Substitutions in a helical minibinder against an archaeal HTH bat-type protein

The target was an HTH bat-type domain-containing protein from a Euryarchaeota archaeon, possibly represented here by a single domain. Its binding site spanned strands, helices and adjoining loops. All structures and changes in binding described here were computed, and none was measured.

Target sequence: MMNGLFVSEGALFRTLHLSITAEEGHEVTATEVRDSFESVDFLCSLGAQNQTPMFMLKVVLKPGIVIDEITPTDVFEHIETMDLNGDVAIIQAHLGGPVFRAILQHRGCWLITPSRLTGTRLDITLRGLPEAVAQVRRHIRALSDTYTIHVTEQVDEEVTDLAPIRMPRRRREVLRTAIRKGYYDYPRGCTQGDVAKALSVKQSTVSEHLQRSEAEIIRKWSGL

Starting binder: SEEERLKRALFIVRIAIEKVKKAKKLAEAARDRNDDDIETLEITLVILNYIKRRILREMKRLRQ

Co-folded model of the target and the binder:
């Protein structure tokens, strides 16, 4: 009766925490990244269409570094600066390396906050499907056999709580109708009036529903 | 500036899109999957992509 609602059932997803350090006298990251940044915080994985991971990063620049002057390499390429305030920037960038390429190869798994890179330490938090997380773990362990690095890991199993994302049935119906009619297409395939006719309501009712829904979606999903 | 405000809006919407995509992967893999939850996430993606296109269009207009 109440079984699935109040009991965490198995691993709907896993969260993998990795801490990677190099042996004394070695670095955990490529020279070009180390020489450019005091620290790199990973805000969001933006996928990878060129087989190189792309991220939204918060970086602390080393003295004298100008982001636009950093020469692109196969490890680091700046794409766009979203914000710059003093020595702190938010950027969109490609960031490679064997650990990040390992994450890319396992499509059901992605980097989340908190994840941070310094010259001495890489702390990574990954979330994803259990098999993808298991594959990344195996890949990272194989890398530690090849490189002089020390890896500490912890895995948590969690159930995704979808209640906060749920949308009332009536709102879903309005939005589904608008989508089906092409309201959200480019070029737009219908008017709000067309949606209102399909739902047998006033156009002002549709306008209010669409505006409220758009605002709520942004508010609900825009947090870092 | 207006361009800076649009870049921040674009930053926010891009993050939201990626969060929703990932939530959808988890919801689709759930043993107790709920088709209403999956539809909600699909609708959310359509709307976020629409908002992103509007932001990009306005940024292009400003850069003329």
């Amino acid at each position: 009766m109440m079984n699935g609602l109040f009991v965490s059932e198995g691993a709907l997803f896993r969260t993998l925490h990795l801490s990677i350090t190099a042996e004394e006298g070695h670095e955990v990251t490529a020279t070009e990244v180390r020489d450019s940044f005091e620290s790199v915080d990973f805000l969001c994985s933006l996928g990878a269409q060129n087989q190189t991971p792309m991220f939204m990063l918060k970086v602390v620049l080393k003295p004298g570094i100008v982001i636009d002057e950093i020469t692109p390499t196969d490890v680091f390429e700046h794409i766009e600066t979203m914000d710059l305030n003093g020595d702190v920037a938010i950027i969109q960038a490609h960031l490679g390396g064997p650990v990040f390429r390992a994450i890319l190869q396992h499509r059901g798994c992605w980097l989340i906050t908190p994840s941070r890179l310094t010259g001495t330490r890489l702390d990574i938090t990954l979330r994803g499907l259990p098999e993808a997380v298991a594959q990344v773990r195996r890949h990272i362990r194989a890398l530690s056999d090849t490189y002089t690095i020390h890896v500490t890991e912890q895995v948590d199993e969690e159930v995704t709580d979808l209640a906060p994302i749920r949308m009332p049935r009536r709102r879903r119906e309005v939005l589904r109708t608008a989508i089906r009619k092409g309201y959200y297409d480019y070029p737009r395939g219908c008017t709000q009036g067309d949606v209102a006719k399909a739902l047998s309501v006033k156009q002002s009712t549709v306008s209010e529903h669409l505006q409220r829904s758009e605002a709520e979606i942004i508010r609900k999903w825009s947090g870092l | 500036s207006e361009e800076e405000r649009l870049k921040r809006a674009l930053f926010i919407v891009r993050i939201a899109i990626e969060k929703v995509k990932k939530a959808k992967k988890l919801a689709e893999a759930a043993r107790d999957r709920n088709d209403d939850d999956i539809e909600t996430l699909e609708i959310t993606l359509v709307i976020l992509n629409y908002i992103k296109r509007r932001i990009l269009r306005e940024m292009k207009r400003l850069r003329q």

Helix 1 of the 64-residue binder ran from the target's strands around M56 and M82 toward W110. Helix 2 followed the target helices bearing R172 and I217, and the target's W221 met both binder helices. Each variant was built on the best design so far, called the template. Substituted residues always belong to the binder, and their contact partners to the target.

1. The first variant was E18->Q + L26->I. E18 had rested against the target's L46, and L26 against F13 and W110. Binding was predicted to be on par with the starting template, which was retained. Q18 still met L46, while I26 kept W110 and exchanged F13 for T160. Both replacements were close in size to the originals, which may explain the tolerance.

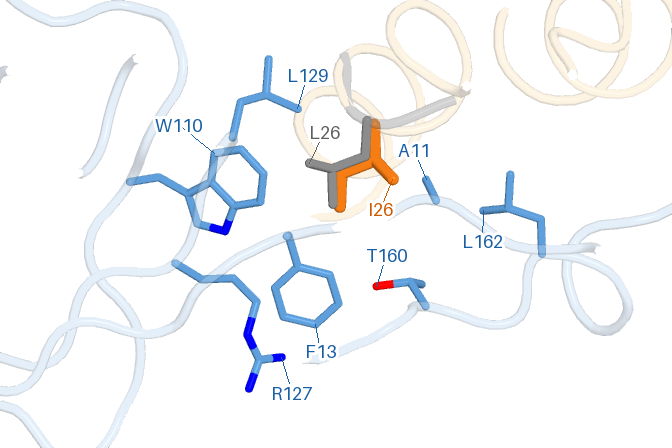
L26->I near target F13, W110 and T160, with the old side chain gray, the new one orange and target residues blue. Dashes in these pictures mark polar contacts in a single prediction; some don't hold up in repeat predictions, and the text doesn't count them.

2. In I15->S + K22->Y, the original isoleucine had touched the target's C44 and L224, and the lysine W110. The pair left an equally good predicted binder, and the template stood. The pose shifted: S15 had no lasting partner, while Y22 lay against C109 and W110 and hydrogen-bonded to the C109 backbone. The gain may have offset the loss.

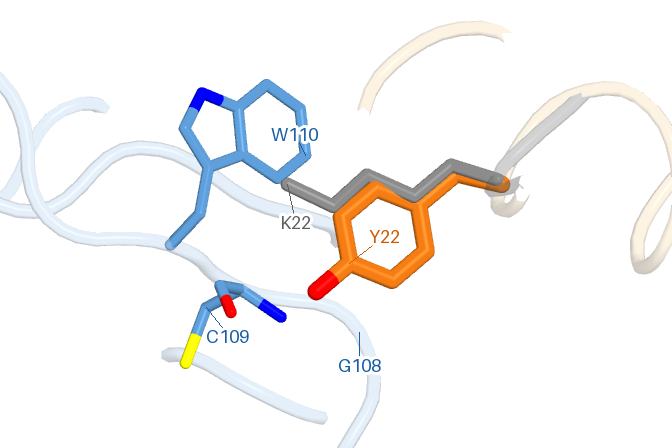
K22->Y near target C109 and W110, with the old binder laid onto the new pose.

3. F11->I + R14->L replaced a ring contacting the target's L43, M56, M82, I90 and L224, and an arginine hydrogen-bonded to Q92. The predicted result was improved binding, and this variant became the template. I11 kept only M82 and I90, L14 took up M56, and the binder's K7 reached M82. Two aliphatic side chains perhaps fitted this nonpolar strand surface better than a bulky ring and a charge.

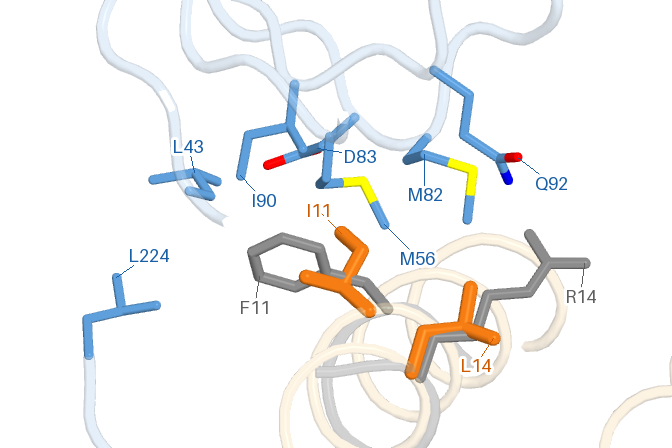
F11->I + R14->L near target M56, M82, I90 and Q92.

4. Next came K22->W + N34->R + I47->H. K22 had touched the target's W110, the loop residue N34 had grazed R166, and I47 had nestled among L175, Y184, E214 and I217. The variant was expected to grip far more loosely, and was discarded. It could not be placed reliably on the target, so no new contacts could be read. A polar histidine in the largely nonpolar pocket of I47 was a plausible cause, though not an isolated one.

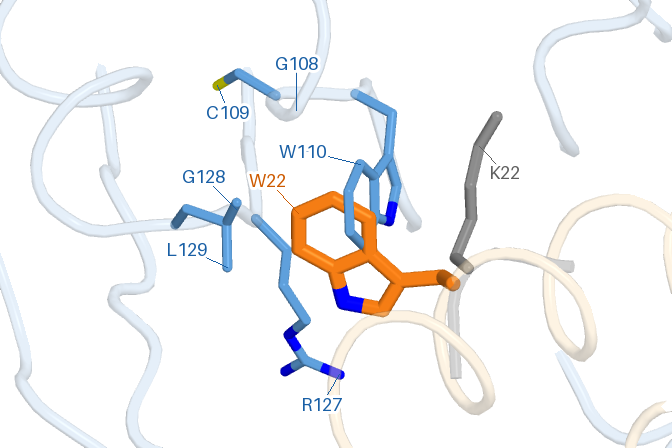
K22->W near target W110, with the variant laid onto the earlier design's pose.

5. L14->I + L48->M + I51->L altered residues touching the target's M56, I217 and I218, respectively. The calculations were neutral toward this change, so the template remained. Each replacement kept its partner, and M48 added W221, although the binder's K7 and T44 lost M82 and I217. These positions apparently accepted nonpolar side chains of similar bulk.

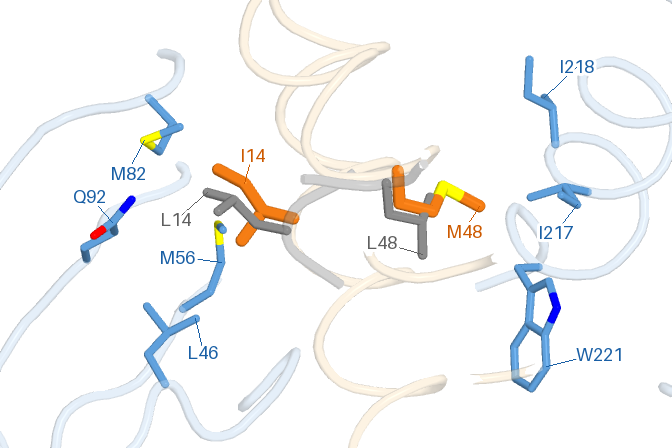
L14->I + L48->M near target M56, I217 and W221.

6. Before A27->V + D36->E + R54->H, A27 and R54 had only brushed the target's L162 and E214, while D36 formed a salt bridge with R172. The predicted outlook for binding was negative, and the variant was dropped. E36 preserved the bridge, V27 made only glancing contacts, and H54 had no stable partner. Elsewhere, the binder's I15 left C44 and K19 lost its hydrogen bond to the G223 backbone. The contacts did not single out a cause.

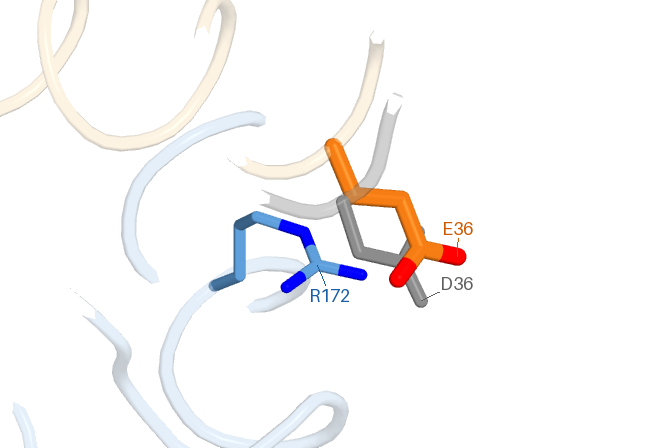
D36->E beside target R172.

7. K7->Y + V20->I + D36->Y changed residues that had engaged the target's M82, W221 and R172, respectively. Binding was computed to be far looser, and the template was kept. In a shifted pose, Y7 merely skimmed D83, I20 retained W221, and the binder's L10 and I11 left M82. Y36 touched R172 and hydrogen-bonded to the M167 backbone, but could form no salt bridge. Losing that charge pair and the cover over M82 may both have mattered.

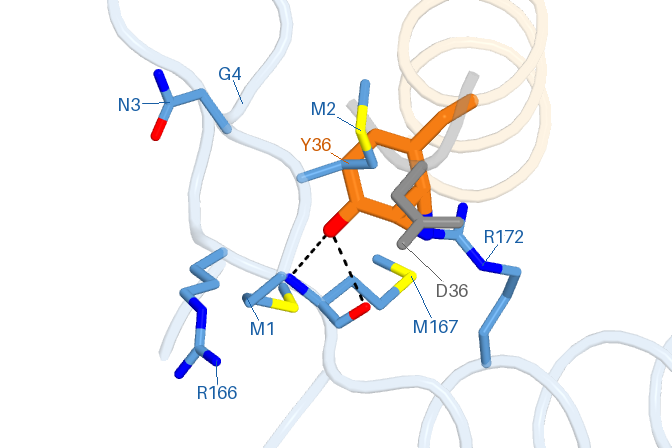
D36->Y near target M167 and R172.

8. In A27->Y + L41->Q, the alanine had scarcely reached the target's L162, whereas the leucine had lain against I165 and W221. The pair gave a binder of about equal predicted strength and was not adopted. Y27 touched F13 and L162 and hydrogen-bonded to D161 and the backbone of L162 and A163. Q41 largely withdrew, and the binder's K7, L10 and L14 lost their hold on M82 or M56, possibly cancelling the gain.

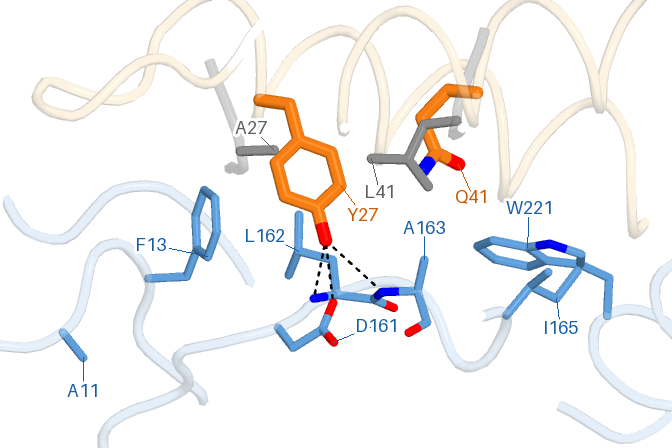
A27->Y + L41->Q near target F13, D161, L162, I165 and W221.

9. I12->V + D37->A + R53->Y followed. I12 had touched the target's S222, D37 had touched L162 and paired with R166, and R53 had hydrogen-bonded to the Y184 backbone. Poorer binding was predicted, so the template stayed. V12 kept S222 and A37 met I165, but Y53 found no regular partner. The loss of the salt bridge and backbone hydrogen bond probably contributed.

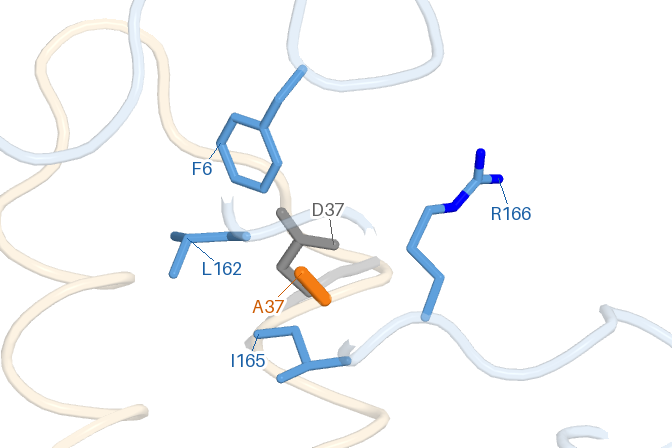
D37->A near target L162, I165 and R166.

10. I12->P + K22->N replaced residues resting on the target's S222 and W110. This variant was expected to grip more tightly and became the template. N22 kept W110, P12 contacted I218 and L224, and the binder's V13 also reached I218. Proline usually strains a helix, but here it may have helped seat helix 1 against nonpolar residues. The separate effects of the substitutions were unknown.

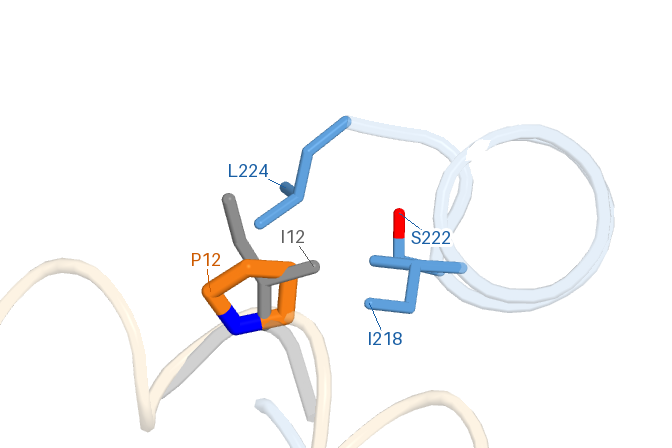
I12->P near target I218, S222 and L224.

11. In the template for E18->R + E39->D + T40->V, E18 touched the target's C44 and S45, E39 paired with R172 and R176, and T40 touched M167. The calculations showed no clear effect on complex formation, and nothing was carried forward. R18 added a hydrogen bond to the S45 backbone and V40 reached R172, but the shorter D39 bridged only to R176. The tolerated charge reversal suggested that position 18 did not require an acid.

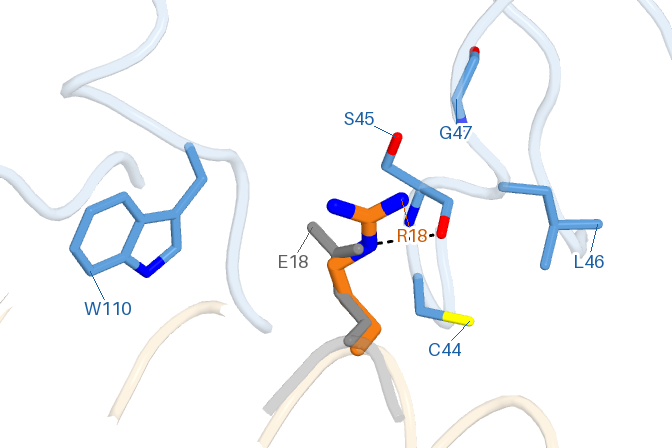
E18->R near target C44 and S45.

12. L26->Y + L48->Q + R57->K changed a leucine against the target's F13, W110 and T160, another against I217, and an arginine against Y186. The predicted outlook was strongly negative, and the variant was set aside. Y26 left W110 and hydrogen-bonded to R127, Q48 hydrogen-bonded to the I217 backbone, and K57 lost Y186. The new bonds seemingly did not compensate for disturbed nonpolar packing.

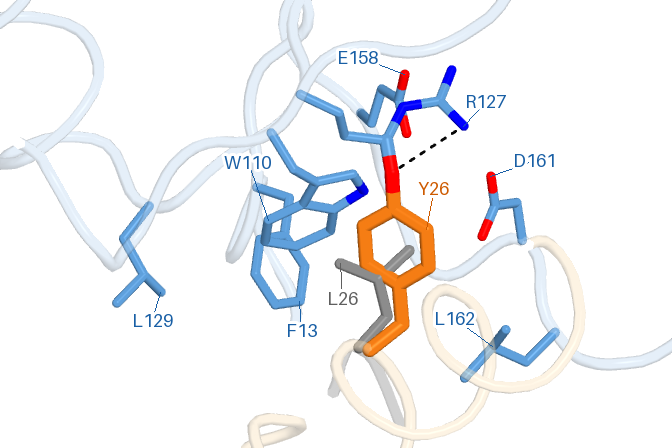
L26->Y near target F13, W110 and R127.

13. With K19->L + L41->F, both original residues had touched the target's W221, and L41 also I165. Binding was computed to be looser, so the template remained. Both replacements kept W221, but F41 traded I165 for A163 and P164, and the binder's P12 lost I218 and L224. The larger ring may have changed how the helices sat.

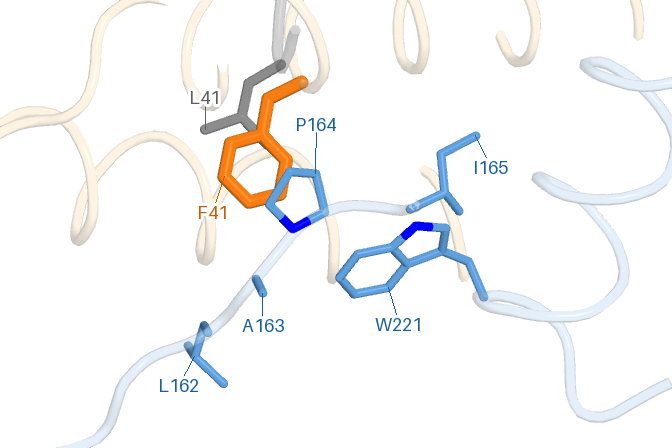
L41->F near target A163, P164, I165 and W221.

14. Before R8->Q + I15->V + Y50->R, R8 had touched the target's D83, and I15 had touched M56, S222 and L224. Y50 had leaned on Y184 and hydrogen-bonded to R188. The changes left a weaker predicted binder, which was rejected. Q8 hydrogen-bonded to D83, V15 lost M56, and R50 kept Y184 but put positive charge beside R188. Repulsion was a likely contributor, particularly as the variant with serine at position 15 had been tolerated.

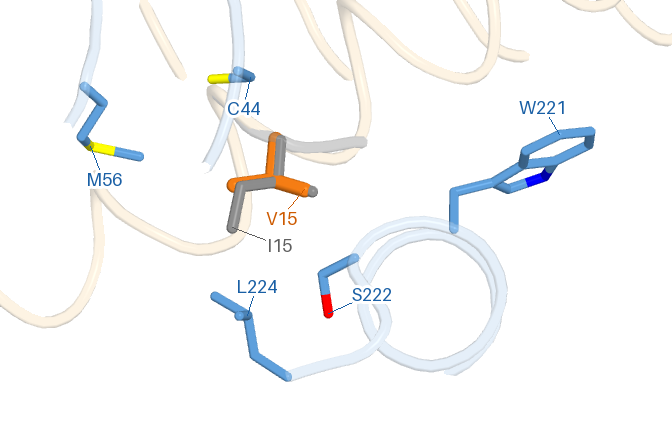
I15->V near target M56, S222 and L224.

15. A16->Y + N22->F + Y50->L involved residues contacting the target's W221, W110, and Y184 with R188, respectively. Much poorer binding was predicted, and the template was unchanged. Y16 added S222 and F22 added R127, while L50 lost the hydrogen bond to R188. The binder's P12 and V13 left I218, suggesting that added bulk might have lifted helix 1.

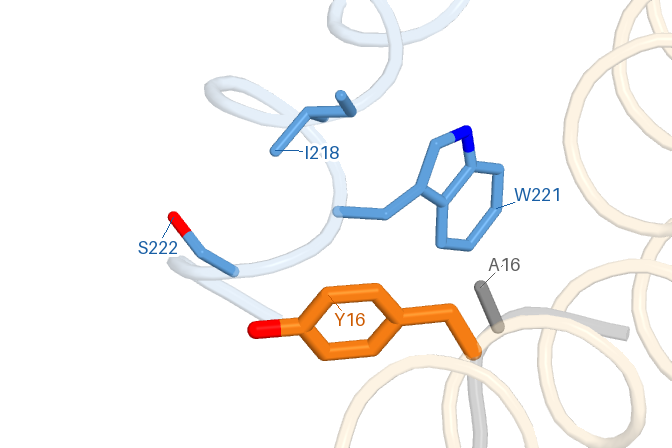
A16->Y near target I218, W221 and S222.

16. In E18->D + K25->F + T40->I, E18 had touched the target's C44 and S45, and T40 had touched M167. K25 had lain against W110 and hydrogen-bonded to the R107 backbone. A tighter grip was expected, and the variant became the template. F25 spread across R107, G108, W110 and L129, D18 hydrogen-bonded to the S45 backbone, and I40 added R172. Similar gains at positions 18 and 40 had accompanied no predicted benefit in variant 11, which pointed to the ring of F25 without proving its role.

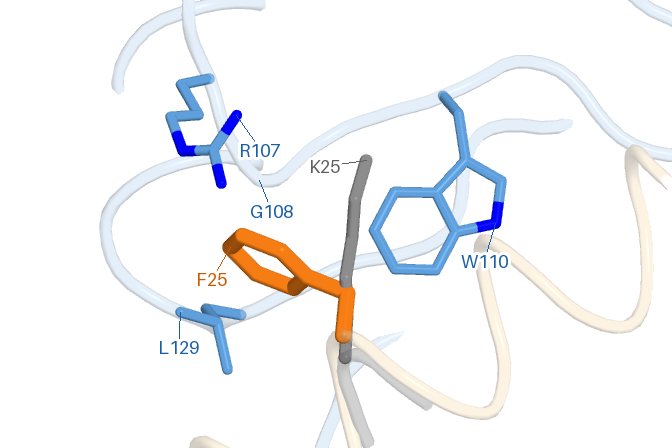
K25->F near target R107, G108, W110 and L129.

17. L10->F + L26->A + L48->V replaced leucines that had met the target's M82, the patch of F13, W110, G128 and L129, and I217, respectively. The calculations strongly disfavored the complex, and the template stood. F10 kept M82, but A26 retained only F13 and V48 hardly reached I217 or I218. The shorter side chains probably left gaps.

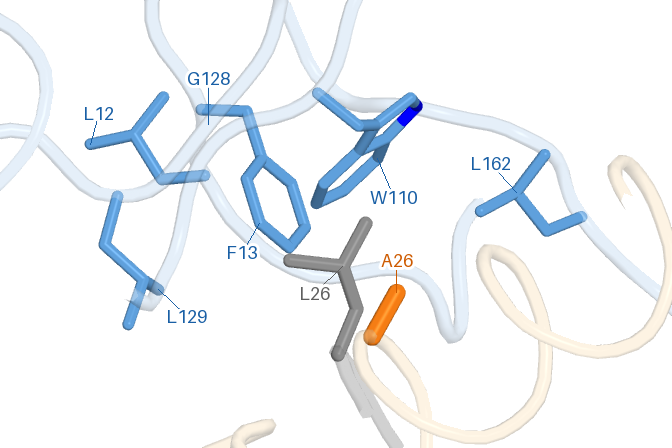
L26->A near target F13, W110, G128 and L129.

18. In N22->Y + I43->P, the asparagine had touched the target's W110, and the isoleucine R172, L175 and I179. The predicted outlook was negative, and the variant was not kept. Y22 extended to I112 and R127, but the binder's L26 lost W110, and P43 only grazed I179. Since tyrosine at position 22 had been tolerated on an earlier template, lost packing and helix strain from P43 seemed the likelier cause.

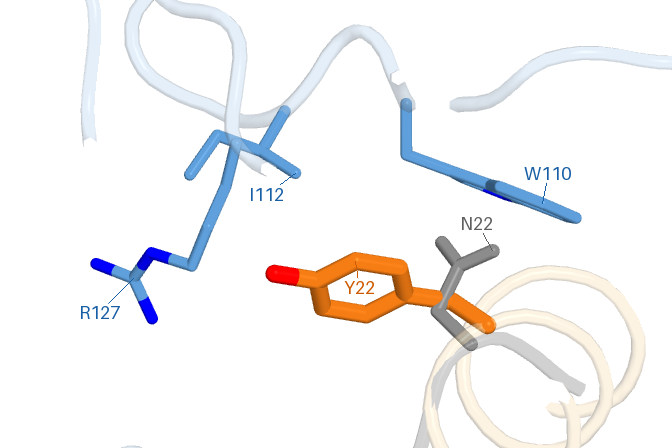
N22->Y near target W110, I112 and R127.

The best design was variant 16, carrying F11->I + I12->P + R14->L + E18->D + K22->N + K25->F + T40->I. It had a confidently modelled interface and was predicted to bind far better than the starting design.

Final binder: SEEERLKRALIPVLIAIDKVKNAKFLAEAARDRNDDDIEILEITLVILNYIKRRILREMKRLRQ

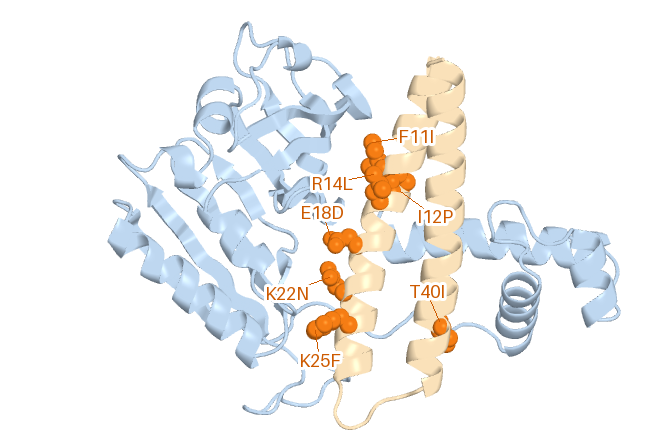
The final complex, with the target pale blue, the binder pale orange and side chains differing from the start as orange spheres.

The predictions favored a largely nonpolar interface with polar anchors, although every inference came from combined substitutions. On helix 1, they favored aliphatic residues at 11 and 14 over the target's M56, M82 and I90, proline at 12 near I218 and L224, and a small residue at 16 against W221. Near the target's W110, they favored asparagine at 22, phenylalanine at 25 and a leucine-sized side chain at 26. On helix 2, they favored isoleucines at 40, 43 and 47 along the target's M167, L175, I179 and I217, with leucine or methionine at 48. The preferred anchors were aspartate at 36 and an acid at 39 facing the target's R172 and R176, tyrosine at 50 beside R188, and arginine at 53 reaching the Y184 backbone.

The changes to avoid, by the same predictions, were shortening or adding polarity at 26 and 48, polarity at 47, proline at 43, large rings at 16 or 41, and positive charge facing the target's R188. Added contacts were not enough on their own, as variants that gained them while losing established packing were often predicted to bind no better, or worse.